Target, a DUF2442 domain-containing protein from Herbaspirillum: MRWEVVELKQCGKYALQVRFRDGMEGSVRFLPSFFRGVFAELQDPAQFSRVRLVDGVVTWPGELDLAPDAMHDEIKRNGQWLLA

Starting binder, a 126-residue nanobody: DVQLVESGGGLVQAGGSLRLSCAASGFTLSVSSVYWGRQAPGKGREWVSGIDGPAYARAYASSVKGRFTISRDNAKNTLYLQMNNLKPEDTALYYCVKSENDYLDYSLLDNSFNYWGQGTQVTVSS

In silico complex, binder last:
Amino acid sequence: MRWEVVELKQCGKYALQVRFRDGMEGSVRFLPSFFRGVFAELQDPAQFSRVRLVDGVVTWPGELDLAPDAMHDEIKRNGQWLLA
Amino acid sequence: DVQLVESGGGLVQAGGSLRLSCAASGFTLSVSSVYWGRQAPGKGREWVSGIDGPAYARAYASSVKGRFTISRDNAKNTLYLQMNNLKPEDTALYYCVKSENDYLDYSLLDNSFNYWGQGTQVTVSS
């Protein structure tokens, strides 16, 4: 089963609020340590804010995305997902 | 010792699909930076896709985005590449790579300290 994100908004400098097709909602928060290697450019707030949904997947320009299955599992387990 | 064993390659018609697997041993995928790379005949090695840390974030080459999906199964310590809408230009030896770093970095394909599998051949006929 592929989990789909149906709503996305930025709710802080490095924080997102998401809602899945099954109605589950939660936040995704990013610690500074996440912004390494290929993701380093997203620490620039102008780049981070370009987040959008592509086919139910949280995506940034540059062919970067977050696995929606992992996001759903973490939010279900913990109410939020803290990325580091 | 680190070992990476690819499988799932084969001959397929353009427009078809294949799923590659990479069985990993000697390290834990869920805390590692791992990649799929490929090498077409007479070409250099090319970055295809990578997945960072505990499967939070993924990166793709622009030539495969929307067609290929990287994933992993932590219980089986196995990395996957689902390849859809294959094209003749996808013909290559595909291999998985474990980085010395614990984060995803495009430059790691040139690093002599990477661990490489032997590869699995994908051939896409027109």

The site on the target includes a stretch rich in aromatic residues (Phe34, Arg36, Gly37, Val38, Phe39), a strand running from Glu63 toward Ala67, and the chain's end (Trp81 to Ala84). The nanobody meets it with its CDR2 and CDR3 loops and nearby framework. Numbering is sequential along each chain, not by an antibody scheme, and every replacement is in the binder. All structures and binding outcomes here are predictions, with no measured affinities behind them.

## Step 1: position 103

What does p.Tyr103Gln in CDR3 do to the starting design?

Result: Computed binding goes down sharply. Tyr103 lies against the target's Arg36 and Gly37, whereas the glutamine variant has no reliable pose. A flat ring can cover an arginine and the exposed backbone of a glycine, which a flexible amide probably does poorly. The starting design remains the current lead.

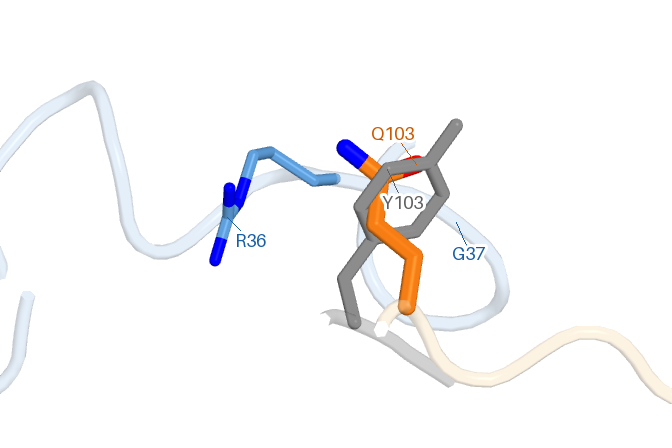
Close-up of p.Tyr103Gln near target Arg36 and Gly37, overlaid on the earlier pose, with the old side chain gray, the new one orange and target residues blue. These views use one predicted model apiece and draw its polar contacts as dashes; the description keeps to bonds found in a majority of the models.

## Step 2: positions 56 and 59

How does the CDR2 pair p.Tyr56Asn/p.Ala59Leu fare?

Result: There is a large drop in computed binding. Tyr56 has a backbone hydrogen bond to target Ala67 and rests on Trp81 and Leu83, while Ala59 only grazes target Val38, Glu63 and Leu64. The variant cannot be placed confidently. Leucine may crowd a narrow gap, but either replacement could be responsible, and neither is kept.

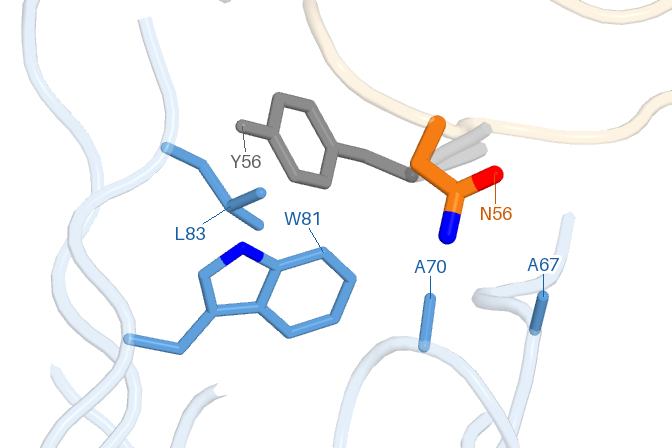
The p.Tyr56Asn replacement on the earlier pose, with target Ala67, Trp81 and Leu83.

## Step 3: positions 103 and 104

What happens in CDR3 with p.Tyr103Phe/p.Leu104Phe?

Result: Computed binding falls steeply, and the lead is unchanged. Leu104 touches target Val38 and pairs with its backbone, next to Tyr103 on Arg36 and Gly37. No dependable pose survives. A rigid ring at 104 may disturb that backbone pairing, though the hydroxyl lost at 103 could also matter.

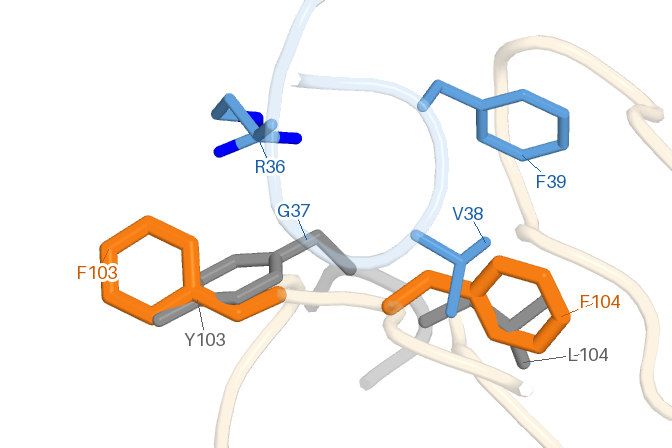
The p.Tyr103Phe/p.Leu104Phe pair on the earlier pose, beside target Arg36, Gly37, Val38 and Phe39.

## Step 4: positions 57 and 106

What follows from p.Ala57Ile/p.Tyr106Asp, one replacement in each loop?

Result: Computed binding goes far down. In the lead, Ala57 nestles against target Phe34 and Phe39, and Tyr106 covers Val38. The variant's position is uncertain. Isoleucine adds branched bulk and aspartate brings charge to a nonpolar contact, so either could be costly. Both are discarded.

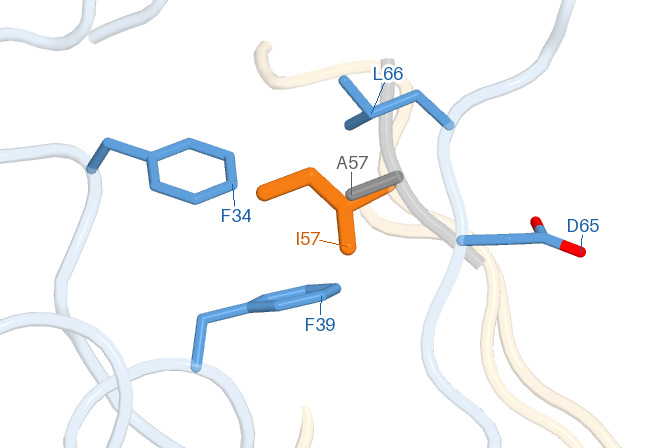
The p.Ala57Ile replacement on the earlier pose, near target Phe34, Phe39 and Leu66.

## Step 5: positions 58 and 106

How does the current lead respond to p.Arg58Ser/p.Tyr106Trp?

Result: It loses a great deal of computed binding, so the pair is dropped. Arg58 in CDR2 holds target Asp65 through both a backbone hydrogen bond and a salt bridge, and also leans on Ala67. Serine cannot supply the charge, and tryptophan may fit Val38 differently from Tyr106. Without a trustworthy pose, the two effects cannot be separated.

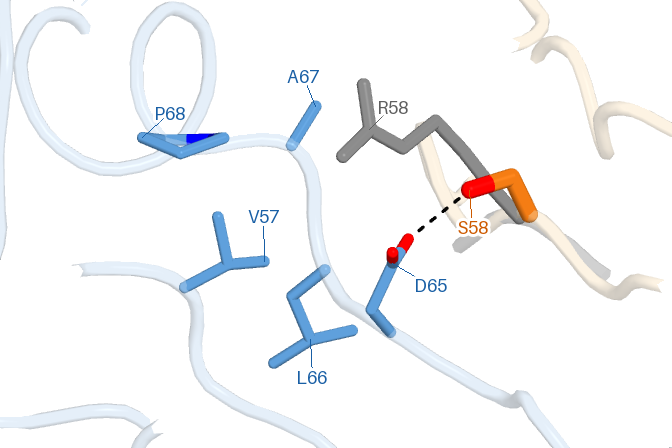
A view of p.Arg58Ser with target Asp65, Ala67 and Pro68.

## Step 6: positions 56 and 113

What is the effect of p.Tyr56Ala/p.Phe113Asp?

Result: Computed binding goes up, and this variant becomes the current lead. Ala56 keeps the backbone bond to target Ala67 and the contact with Trp81, but no longer reaches Leu83. Position 113 in CDR3 has no lasting target contact with either side chain. The ring at 56 is evidently dispensable here, although the contacts do not explain the gain or say which replacement brings it.

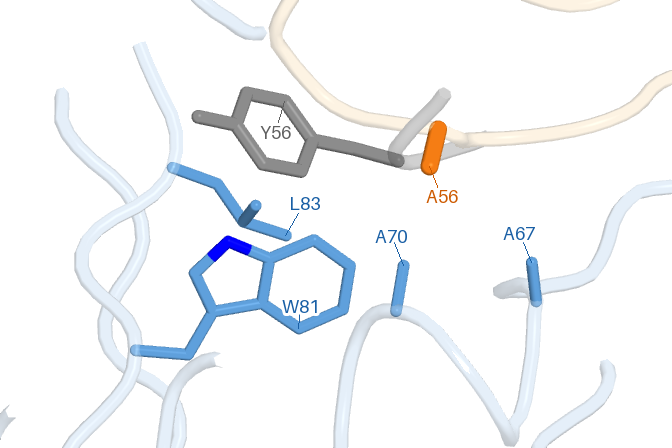
The p.Tyr56Ala replacement beside target Ala67, Trp81 and Leu83.

## Step 7: position 55

What does p.Ala55Asn in CDR2 change?

Result: Computed binding rises, and Asn55 is carried forward. Ala55 touches only target Phe34. Asparagine keeps that contact, reaches Leu83 and forms a hydrogen bond to the backbone of Ala84, while binder Ala56 slips away from Trp81. A short amide seems well suited to a spot where nonpolar side chains border exposed backbone.

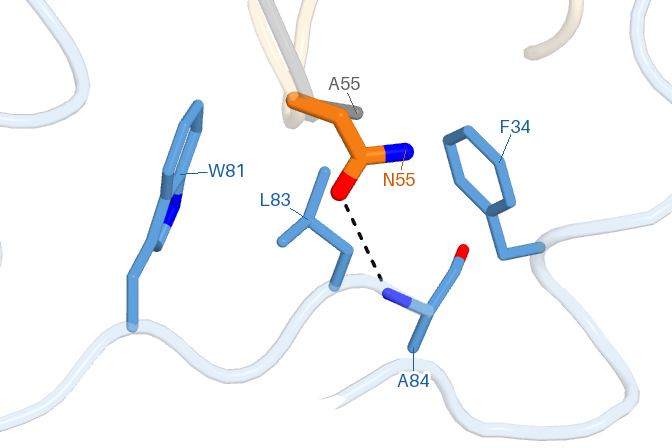
Close-up of p.Ala55Asn among target Phe34, Trp81, Leu83 and Ala84.

## Step 8: position 28

How does p.Thr28Ser in CDR1 compare with the current lead?

Result: Computed binding stays about level. Neither threonine nor serine makes steady contact with the target, so removing a methyl group here probably has little to disturb. The lead retains Thr28.

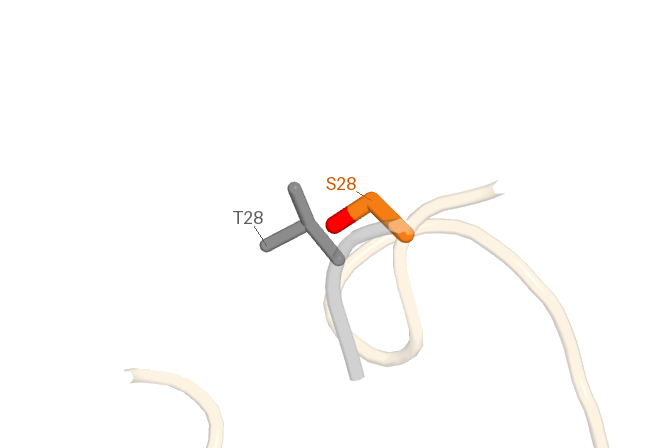
The p.Thr28Ser replacement, with no target residue near enough to draw.

## Step 9: positions 57 and 58

What comes of p.Ala57Val/p.Arg58Leu in CDR2?

Result: Computed binding drops heavily, and the lead stands. Valine enlarges the side chain facing target Phe34 and Phe39, while leucine removes the charge that pairs with Asp65. No convincing pose emerges. Crowding and the missing salt bridge are both plausible causes.

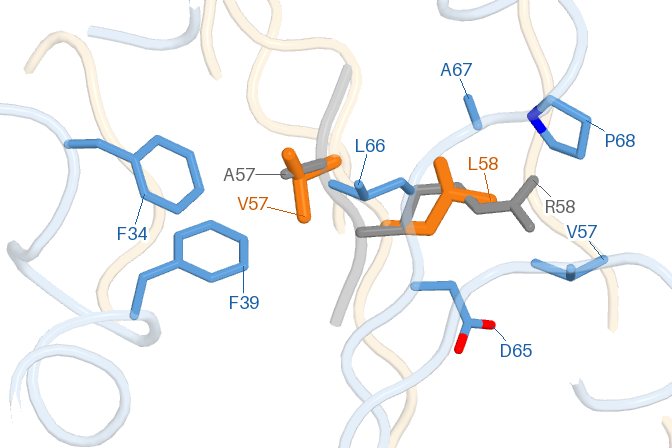
The p.Ala57Val/p.Arg58Leu pair with target Phe34, Phe39, Asp65 and Ala67.

## Step 10: positions 55 and 106

Where does p.Asn55Tyr/p.Tyr106Arg take the design?

Result: Computed binding goes down. Tyr55 retains asparagine's contacts, including the bond to target Ala84, and adds packing against Trp81 and Ala84. Arg106 still touches Val38, and binder Asp105 now meets Gly37. These extra contacts do not account for the loss. Arginine may be a poorer cover for valine than tyrosine is, but its effect is not isolated. Neither replacement is kept.

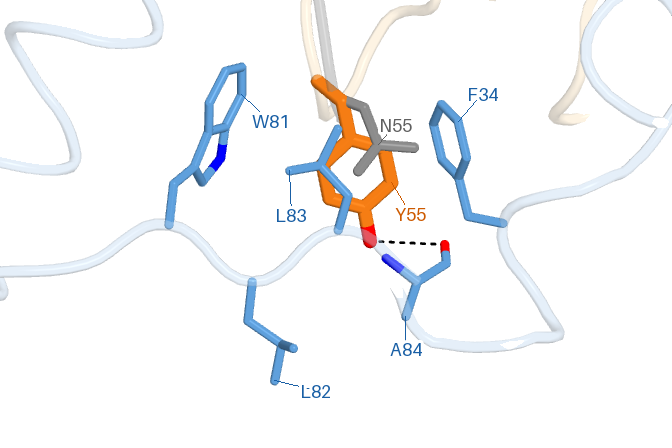
A view of p.Asn55Tyr near target Phe34, Trp81, Leu83 and Ala84.

## Step 11: position 57

What does p.Ala57His do on its own?

Result: Computed binding goes down by a wide margin. Alanine's methyl group fits against target Phe34 and Phe39, but with histidine the complex has no reliable arrangement. A larger, polar ring probably suits this tight nonpolar space badly. Ala57 stays.

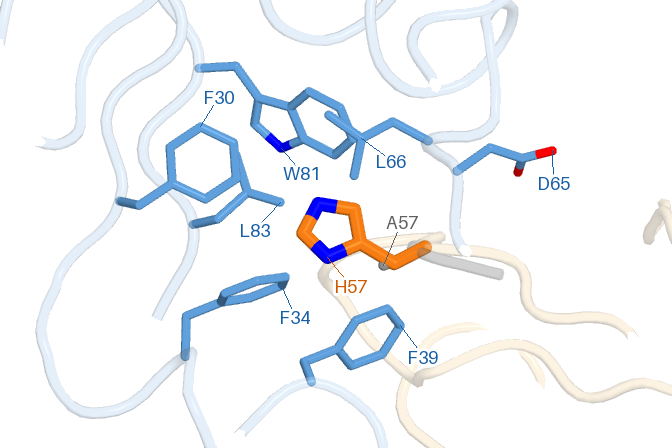
The p.Ala57His replacement on the earlier pose, among target Phe34, Phe39 and Leu66.

## Step 12: positions 56 and 58

How does p.Ala56Tyr/p.Arg58Asn turn out?

Result: The fall in computed binding is large, and the lead is retained. Tyr56 keeps its backbone bond and adds packing on target Ala67, Ala70 and Trp81. Asn58 preserves the backbone bond to Asp65, but an ordinary hydrogen bond replaces arginine's salt bridge and packing. Binder Ser62 also leaves target Glu63. Losing arginine is a likely cause, though the returning tyrosine may contribute.

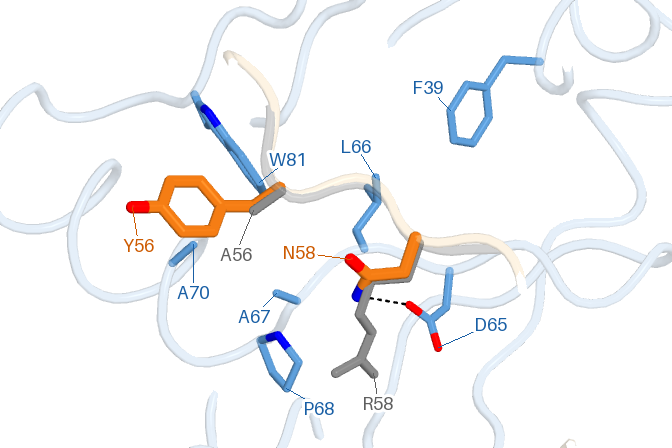
The p.Ala56Tyr/p.Arg58Asn pair beside target Asp65, Ala67, Ala70 and Trp81.

## Step 13: positions 57 and 104

What is the outcome of p.Ala57Met/p.Leu104Ile?

Result: Computed binding declines steeply. Met57 extends past target Phe34 and Phe39 to Trp60 and Leu66. Ile104 keeps leucine's hold on Val38 and also touches Phe39. The added contacts do not explain the decline, though fitting methionine so deep could strain the interface. The pair is set aside.

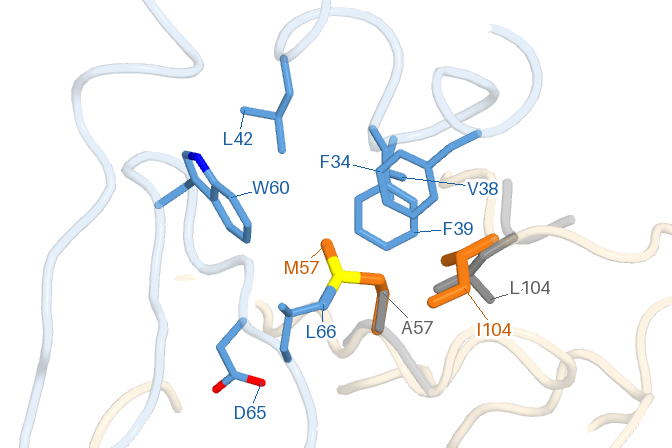
Close-up of p.Ala57Met/p.Leu104Ile with target Phe34, Val38, Phe39, Trp60 and Leu66.

## Step 14: positions 103 and 104

What happens with p.Tyr103Arg/p.Leu104His?

Result: Computed binding sinks far below that of the current lead, which stays in place. The contacts of Tyr103 and Leu104 with target Arg36, Gly37 and Val38 give way to an uncertain pose. Arg103 would set a positive charge beside target Arg36, and His104 a polar ring against Val38. Either mismatch could contribute.

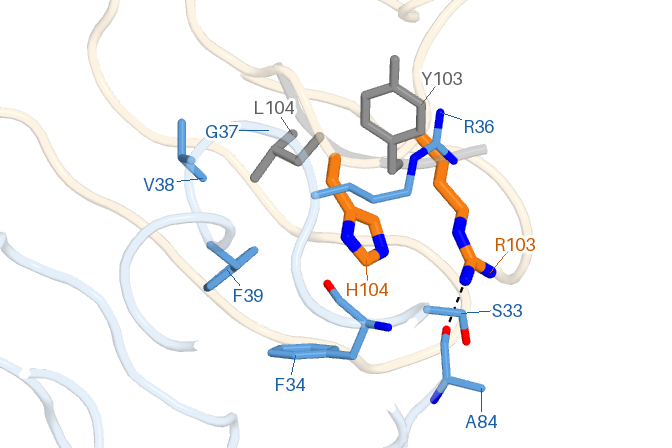
The p.Tyr103Arg/p.Leu104His pair near target Arg36, Gly37, Val38 and Phe39.

## Step 15: position 57

How does p.Ala57Pro affect the design?

Result: It sends computed binding sharply down, so alanine is kept. Proline still touches target Phe34 and Phe39, but binder Asn55 loses its contact with Phe34. Proline's ring restricts the backbone and may distort CDR2, where positions 56 and 58 both make backbone bonds to the target. Being compact and nonpolar is apparently not enough here.

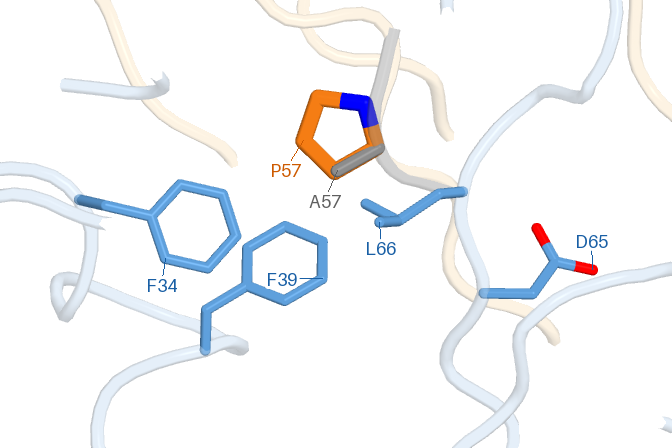
A view of p.Ala57Pro with target Phe34, Phe39, Asp65 and Leu66.

## Step 16: positions 33 and 108

What does p.Ser33Asn/p.Leu108Val, in CDR1 and CDR3, bring?

Result: Computed binding goes up, and both replacements join the current lead. Neither position steadily touches the target before or after. However, binder Asp102 gains a backbone hydrogen bond to target Arg36, alongside its salt bridge. The effect may be indirect, through the shape of CDR3, and cannot be assigned to either replacement alone.

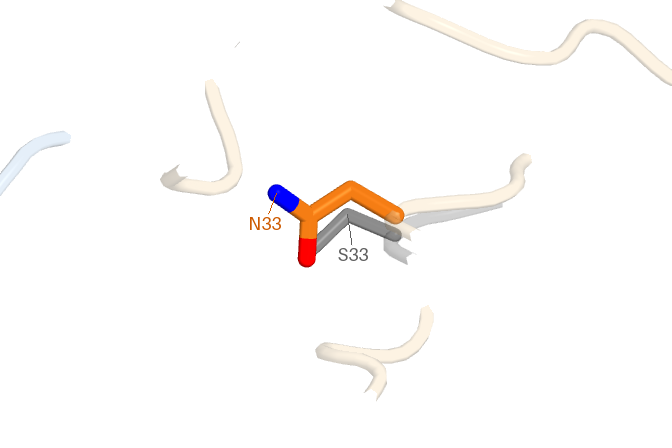
The p.Ser33Asn replacement, with no target residue close enough to show.

## Step 17: position 106

What is the effect of p.Tyr106Leu in CDR3?

Result: Computed binding moves down, and Tyr106 stays. Both side chains rest on target Val38, so the contacts alone do not explain the difference. Tyrosine's broad ring may cover the valine better or help support the loop.

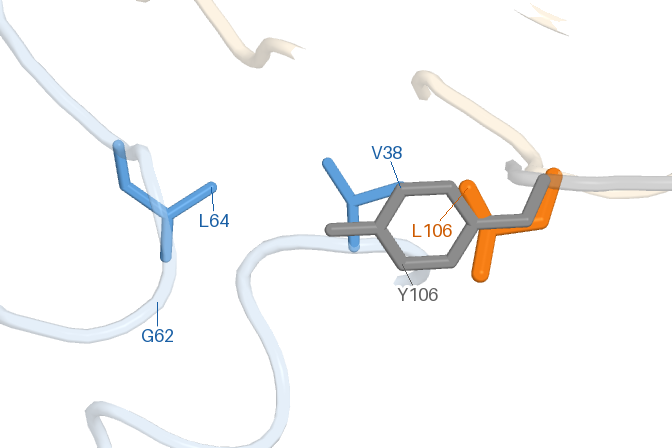
Close-up of p.Tyr106Leu beside target Val38, Gly62 and Leu64.

## Step 18: position 56

How does p.Ala56Gly fare?

Result: Computed binding goes down, and the lead keeps alanine. Glycine preserves the backbone bond to target Ala67, but neighboring Asn55 on the binder loses touch with Phe34. Glycine's extra flexibility may leave this part of CDR2 less well positioned.

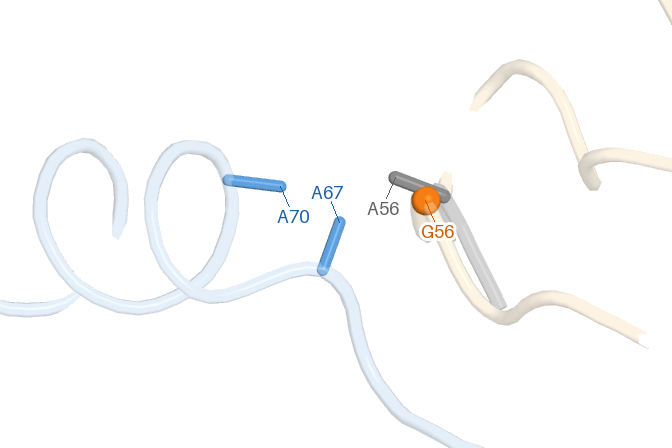
The p.Ala56Gly replacement near target Ala67 and Ala70.

## Step 19: positions 59 and 102

What follows from p.Ala59Ser/p.Asp102Glu?

Result: The pair brings computed binding down and is not adopted. In the current lead Ala59 rests on target Val38, and serine does too. Glu102 keeps the salt bridge with target Arg36 but lacks the backbone hydrogen bond that Asp102 makes. That missing bond, or a hydroxyl against valine, could underlie the loss.

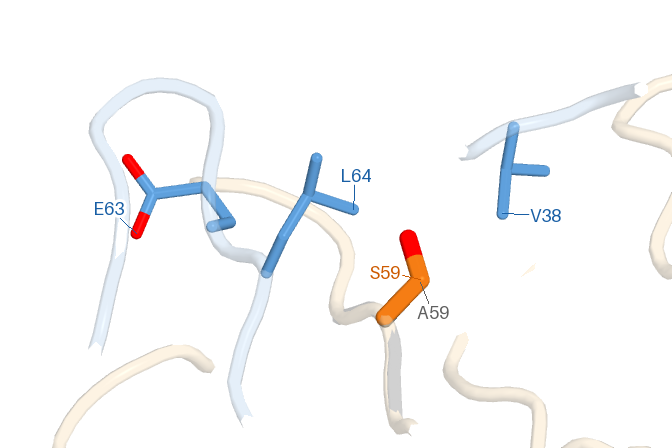
A view of p.Ala59Ser with target Val38, Glu63 and Leu64.

## The resulting design

The best design overall is the lead from step 16, carrying p.Ser33Asn/p.Ala55Asn/p.Tyr56Ala/p.Leu108Val/p.Phe113Asp. Its computed binding is far above that of the start, and its interface is predicted with confidence.

Final sequence: DVQLVESGGGLVQAGGSLRLSCAASGFTLSVSNVYWGRQAPGKGREWVSGIDGPNAARAYASSVKGRFTISRDNAKNTLYLQMNNLKPEDTALYYCVKSENDYLDYSVLDNSDNYWGQGTQVTVSS

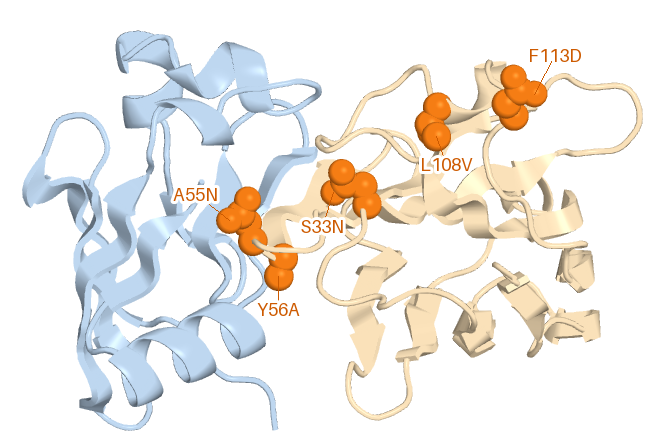
The whole final complex, with the target pale blue, the binder pale orange and the side chains that differ from the start as orange spheres.

## What this target wants

The predictions favor a CDR2 that pairs backbone to backbone with the target: binder positions 56, 58 and framework 60 bond to Ala67, Asp65 and Glu63. Along that run, they favor asparagine at 55 to reach target Ala84, alanine at 56, alanine at 57 against the two phenylalanines, and arginine at 58 for the salt bridge to Asp65. Binder Ala59 rests on Val38. Framework Ser62 and Lys65 lie on target Glu63, and the lysine also pairs with target Asp65, though no step tests the framework.

In CDR3, the predictions favor aspartate at 102 for target Arg36, a tyrosine ring at 103 over Arg36 and Gly37, leucine at 104 against Val38 and Phe39 with its backbone bonded to Val38, and tyrosine at 106 on Val38. Positions away from the target also appear able to help indirectly.

The clearest things to avoid, by these predictions, are histidine or proline at 57, glutamine at 103, glycine at 56 and leucine at 106. Every variant that enlarges Ala57 or replaces Arg58 or Leu104 has much lower computed binding, although the evidence at 58 and 104 comes only from paired replacements. Here a close fit and preserved backbone bonds appear to count for more than additional contacts.